Target, a YokE-like PH domain-containing protein from Listeria: MVLKLEDITAYINSIGYSSNKECIILGTAMPTGFSYALFGAVSVLDLKYNVLQLNDSGIIIIPISSTSGKIIEGEYIVIPKEEVTDIKFSKGMLGYTLEVVTSKGNLKFKVRKKMLGANWHSANLENILKN

Starting nanobody, numbered sequentially along the chain: QVQLQESGGGLVQAGSSLRLACAATGSFSDFNNTGWYRQAPGKQRGMVAIIEDGGRTTYADSVKGRFTISRDNAKNTVYLQMNSLKPEDTATYYCHASTKRPQKDGVTFRFYWGQGTQVTVSS

Folding the sequences together gives this model.
């Protein structure tokens, strides 16, 4: 399965937001109290991969189907940049824990260094970390 | 604690100039990026201009050639010179700054905002 950046950026534009293909990475949502309010307990427990765009407009979170490997349209979350206070990457054995600190709560994602089927992921992650 | 304070907004005619200033209570040498964002009612907050610690600047396409960002480290102040103002430039302008703090096993990005200053450009 191959997830193409072109499909992701086209979708982001179609829902009315600016896209930047260099600011897009993948991550698995980790349960938090805030994430249950946003994603629902069942969706978070599925441990789905999400597309994460981290750019000047804020953070866009788009779930990925575990069956098709494609983005799930119509189920996105946008966190405006002015609501984000911190973005923290903490290195682990296979990648990073990404924590997004917002005025309304925190979100956490596991972000691997490499992702099969998304050859753009590692380069974009490096660029975000060097920002 | 870092605080950002904007000044210089107002109501002006199209074709006029304004200069916005943003003063910081901390040292600008601690910020990797400083700059200006703007937000019109019902729209997303968007980048206008960014100046990096090394002096590199980035502008939104809609303001290139009309706006100039500059930074005075001795005064801990960032300026936005806005020339040839258009009604489309009407917005609340926010000072923005970010830090990048290396950690033992990671990195933390932190973002700071001013309270905003209104710029209104009448035709």
């Amino acid at each position: 399965m191959v997830l193409k950046l072109e499909d992701i950026t086209a979708y982001i534009n179609s829902i009315g937001y600016s896209s930047n293909k260099e600011c897009i990475i993948l991550g698995t949502a980790m349960p938090t109290g805030f994430s249950y309010a946003l994603f629902g307990a069942v969706s978070v427990l599925d441990l789905k991969y999400n597309v994460l765009q981290l750019n000047d407009s804020g953070i866009i979170i788009i779930p990925i189907s575990s069956t098709s490997g494609k983005i799930i349209e119509g189920e996105y979350i946008v966190i405006p940049k002015e609501e984000v206070t911190d973005i923290k990457f903490s290195k682990g054995m296979l990648g990073y824990t990404l924590e997004v600190v917002t005025s309304k709560g925190n979100l956490k994602f596991k972000v691997r260094k490499k992702m099969l089927g998304a050859n753009w992921h590692s380069a974009n992650l490096e660029n975000i970390l060097k920002n | 604690q870092v605080q950002l304070q904007e000044s210089g907004g107002g109501l002006v005619q199209a074709g006029s100039s304004l200069r916005l200033a943003c003063a910081a209570t901390g040292s600008f040498s601690d910020f990797n990026n400083t700059g200006w964002y703007r937000q019109a009612p019902g729209k997303q907050r968007g980048m206008v201009a960014i100046i990096e610690d090394g002096g590199r600047t980035t502008y939104a396409d809609s303001v290139k050639g009309r706006f100039t960002i500059s930074r005075d480290n001795a005064k801990n102040t960032v300026y936005l010179q806005m020339n040839s103002l258009k009604p489309e430039d009407t917005a609340t302008y926010y000072c923005h700054a970010s830090t990048k703090r290396p950690q033992k096993d990671g990195v933390t990005f932190r973002f700071y905002w001013g309270q905003g200053t209104q710029v209104t450009v009448s035709s």

All structures and binding effects here are computed predictions, not measurements.

## Variant 1

Glutamine replaces the binder's Val107 and arginine its Phe109, both in CDR3. Val107 packs against target Phe89, and Phe109 against target Ile87, Phe89 and Asn131. In the computational screen, the pair is predicted to weaken binding greatly. No reliable pose emerges, perhaps because polar groups suit this largely nonpolar patch poorly.

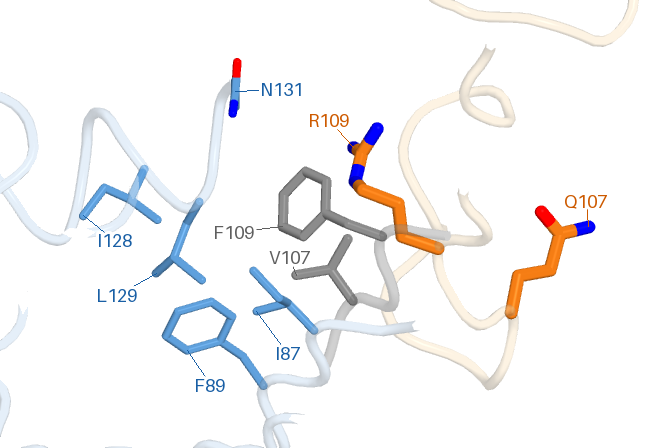
Gln107 and Arg109 overlaid on the earlier pose near target Ile87 and Phe89, with old side chains gray, new ones orange and target residues blue. Throughout, dashed lines are the polar contacts of just the one model drawn; the text counts only contacts that most of the models share.

## Variant 2

The binder takes serine in place of Thr108, which rests against target Lys88. With this edit, affinity is expected to fall. Serine only grazes target residues 86 to 88, suggesting that threonine's methyl group supplies useful packing.

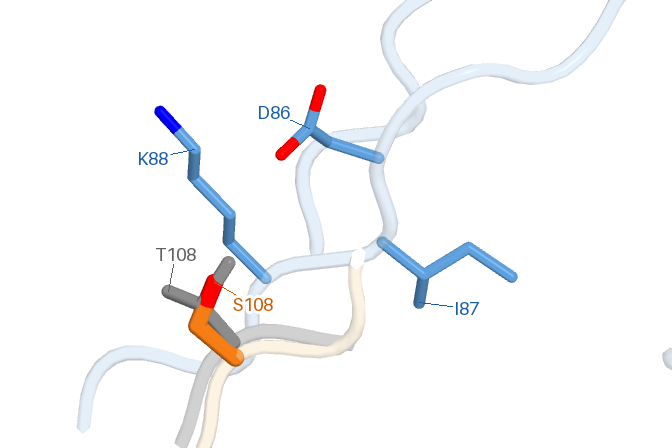
Serine in place of Thr108, beside target Asp86, Ile87 and Lys88.

## Variant 3

Valine replaces binder Asp105, whose backbone hydrogen-bonds to target Lys91, and lysine replaces Arg110, which forms a salt bridge with target Asp86. The predicted outcome is a large loss of affinity. The complex cannot be placed with confidence, although lysine keeps the positive charge, and either edit could be responsible.

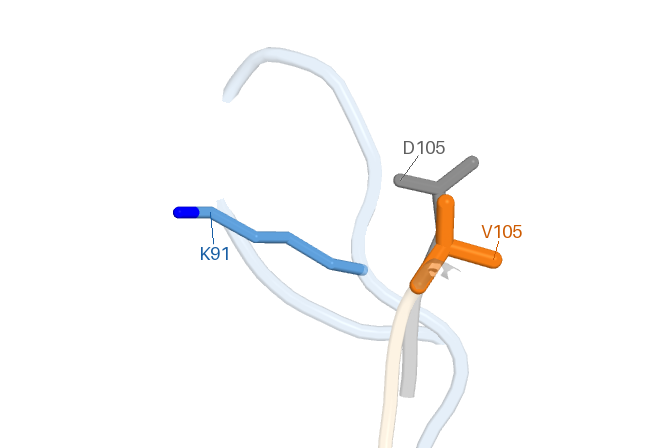
Valine in place of Asp105, near target Lys91.

## Variant 4

Tyrosine replaces binder Phe109, which lies against target Ile87 and Phe89, and leucine replaces Phe111, which covers target Val84 and Ile87. The screen predicts much weaker binding. No dependable pose is found, hinting that these sites need more than general hydrophobicity.

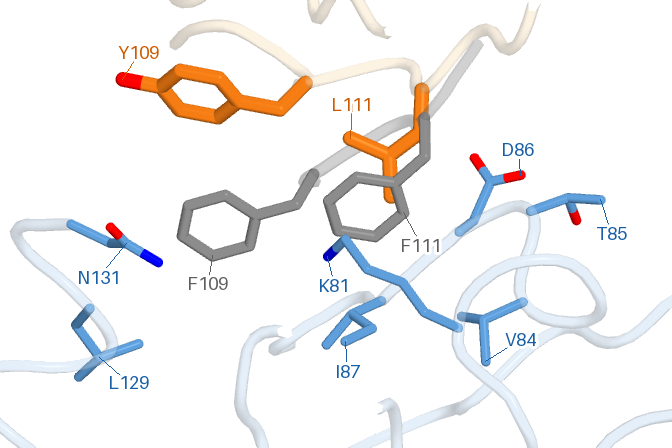
Tyr109 and Leu111 overlaid on the earlier pose near target Val84, Ile87 and Leu129.

## Variant 5

The only edit is leucine in place of binder Phe109, which contacts target Ile87, Phe89 and Asn131. Affinity is expected to drop sharply. The docking becomes uncertain, probably because leucine cannot reproduce the ring's broad, flat packing surface.

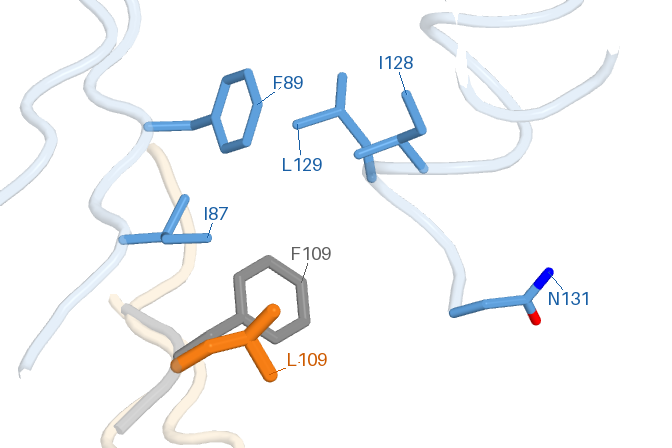
Leucine in place of Phe109, near target Ile87, Phe89 and Asn131.

## Variant 6

Tryptophan replaces binder Arg110, the partner of target Asp86, and glycine replaces Phe111, which packs on target Val84 and Ile87. The prediction is a large loss of affinity, with no trustworthy pose. Losing the salt bridge, the ring or both could explain it.

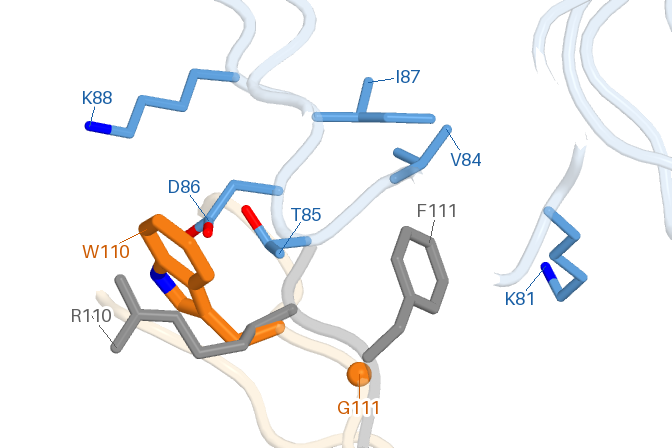
Trp110 and Gly111 overlaid on the earlier pose near target Val84, Asp86 and Ile87.

## Variant 7

Leucine is tried alone in place of binder Phe111, over target Val84 and Ile87. The screen predicts greatly weakened binding. No convincing complex forms, so this edit could by itself account for variant 4. Leucine likely fills the site less well than the ring.

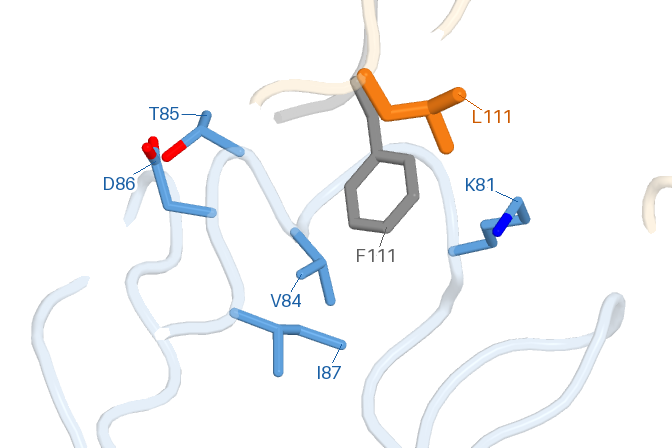
Leu111 overlaid on the earlier pose near target Val84 and Ile87.

## Variant 8

The binder carries tyrosine in place of Val107, which meets target Phe89 through both backbone and side chain. Affinity is expected to fall steeply. The pose is unresolved, plausibly because the ring is too bulky here.

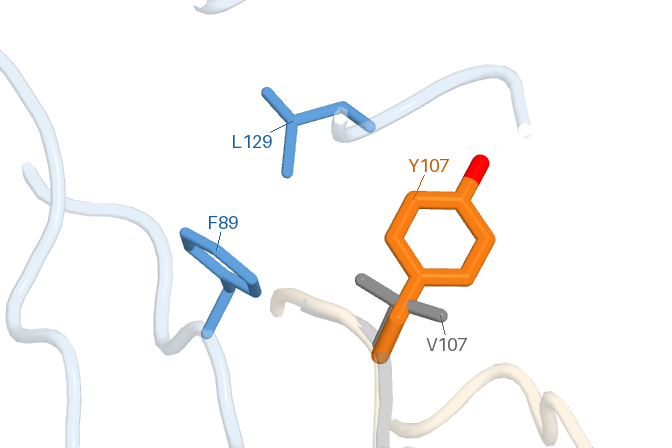
Tyrosine in place of Val107, near target Phe89 and Leu129.

## Variant 9

Glutamine replaces binder Ser98, which has no steady target contact, and arginine replaces Lys100, which hydrogen-bonds to the backbone of target Leu129 and Lys130. The predicted outcome is a large gain of affinity, and this becomes the working design.

Gln98 hydrogen-bonds to the backbone of target Asn131, while Arg100 keeps both earlier bonds and packs against target Lys130. Binder Val107 and Phe111 also gain packing. The longer side chains seem to engage the target's C-terminal end better, though their contributions cannot be separated.

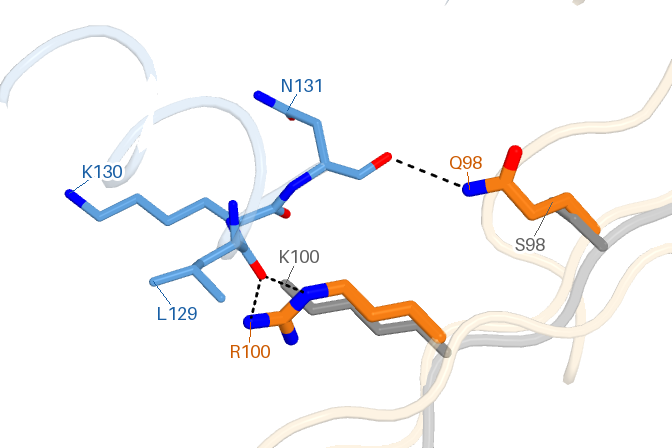
Gln98 and Arg100 beside target Leu129, Lys130 and Asn131.

## Variant 10

Isoleucine replaces binder Val107, which now touches target Phe89 and Leu129. The screen predicts essentially unchanged binding, and valine stays. Isoleucine preserves the backbone bond and the Leu129 contact but no longer packs on Phe89. A similar branched side chain appears to be tolerated.

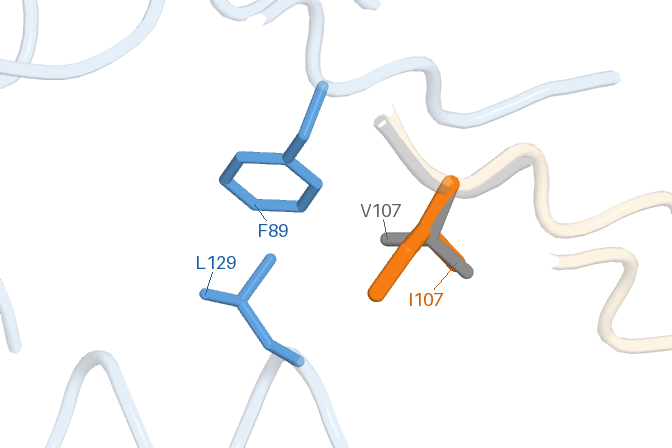
Isoleucine in place of Val107, beside target Phe89 and Leu129.

## Variant 11

Methionine replaces binder Phe109, now touching target Ile87, Phe89, Leu129 and Asn131, and tyrosine replaces Phe111, which spans target Val84 to Ile87. Affinity is expected to decline. Both backbone bonds survive, but Met109 loses Leu129 and Asn131, and Tyr111 no longer packs on Thr85 or Asp86. Reduced packing is the likely cause.

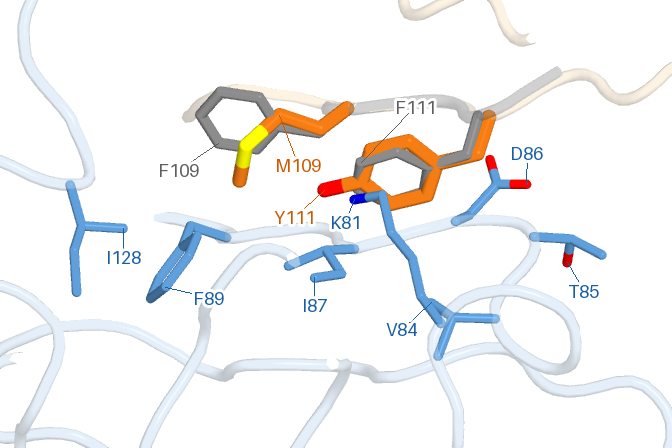
Met109 and Tyr111 near target Val84, Ile87 and Phe89.

## Variant 12

Serine replaces binder Gly106, which only brushes target Phe89 and Lys91. The prediction is a gain of affinity, and the edit joins the working design. Ser106 packs against target Ser90 and may stiffen the loop. This apparently outweighs the packing lost between binder Val107 and target Leu129, and between binder Thr108 and target Lys88.

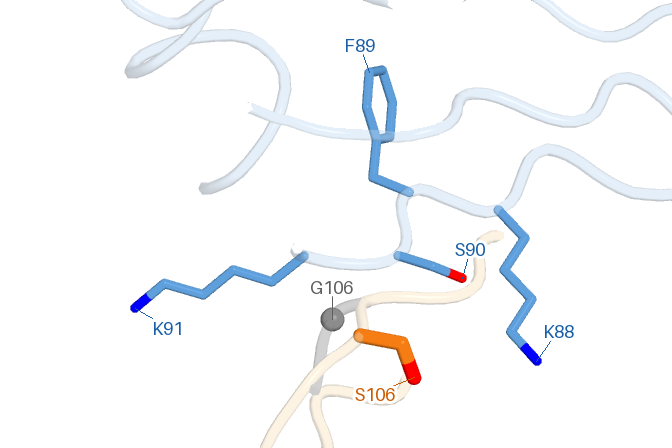
Serine in place of Gly106, beside target Phe89, Ser90 and Lys91.

## Variant 13

Tyrosine replaces binder Phe109, which sits among target Ile87, Phe89, Leu129 and Asn131, and isoleucine replaces Phe111, over target Val84 to Ile87. The screen predicts far weaker binding. Tyr109 exchanges its packing on Leu129 for hydrogen bonds to the backbone of target Ile128 and Leu129, while Ile111 packs only on Val84. The new bonds apparently cannot offset the lost packing.

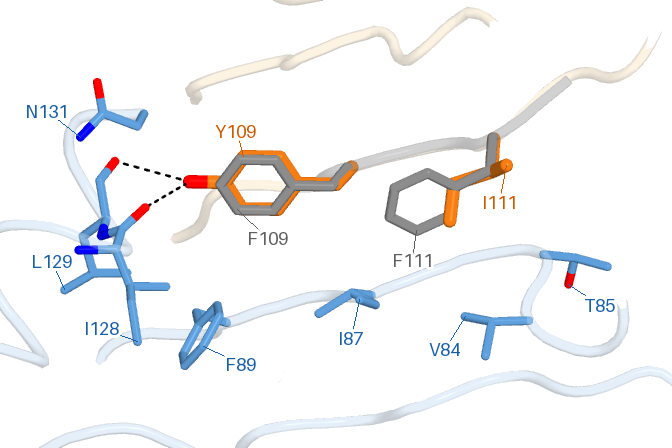
Tyr109 and Ile111 near target Val84, Ile87, Ile128 and Leu129.

## Variant 14

Histidine replaces binder Asp105, backbone-paired with target Lys91, and glutamine replaces Phe109, in the patch around target Ile87 and Phe89. Affinity is expected to fall markedly. Both backbone bonds persist, and Gln109 adds one to the backbone of target Asn131, but all of the ring's packing disappears. That loss is the likelier cause, although histidine is not tested alone.

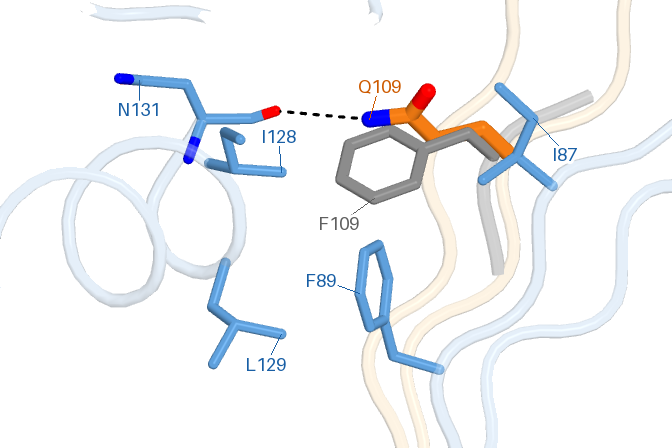
Glutamine in place of Phe109, near target Ile87, Phe89 and Asn131.

## Variant 15

Lysine replaces binder Asn33, a CDR1 residue that scarcely reaches target Asn131, and isoleucine replaces Val107, now left with only its backbone bond to target Phe89. The predicted outcome is a gain of affinity, and both edits are kept.

Lys33 packs against Asn131, and Ile107 restores the contact with target Leu129. Greater reach may help at both sites. Isoleucine was neutral in variant 10, but valine still touched Leu129 then, so the gain cannot be assigned to lysine alone.

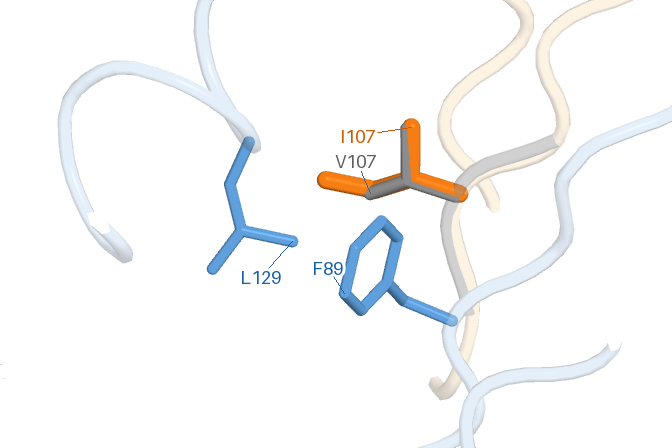
Isoleucine in place of Val107, beside target Phe89 and Leu129.

## Final design

Variant 15 is the best overall, carrying Lys33, Gln98, Arg100, Ser106 and Ile107. Its interface is modelled with confidence, and it is predicted to bind far better than the starting nanobody.

Final sequence: QVQLQESGGGLVQAGSSLRLACAATGSFSDFNKTGWYRQAPGKQRGMVAIIEDGGRTTYADSVKGRFTISRDNAKNTVYLQMNSLKPEDTATYYCHAQTRRPQKDSITFRFYWGQGTQVTVSS

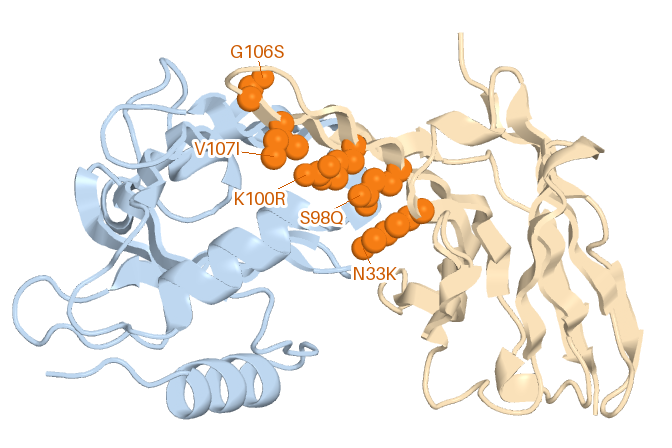
The final complex, with the target pale blue, the binder pale orange and side chains that differ from the start as orange spheres.

## What the predictions favor

The predictions favor a CDR3 that pairs backbone to backbone with the target strand from Thr85 to Lys91, through binder positions 105, 107, 109 and 111. Phenylalanine is preferred at both 109 and 111, covering target Val84, Ile87, Phe89 and Leu129. Nearby, the binder fares best with serine at 106, valine or isoleucine at 107 and threonine at 108. Arg110 pairs with target Asp86, though it is never edited alone.

Long polar side chains at binder positions 33, 98 and 100 are favored for reaching target Leu129 to Asn131. Framework residues Tyr37, Gln44, Arg45, Met47 and Trp113 complete the interface against target Tyr17, Asp56, Lys81 and Glu82, but remain untested. The predictions argue against replacing either phenylalanine, placing a bulky ring at 107, trimming Thr108, or trading core packing for hydrogen bonds.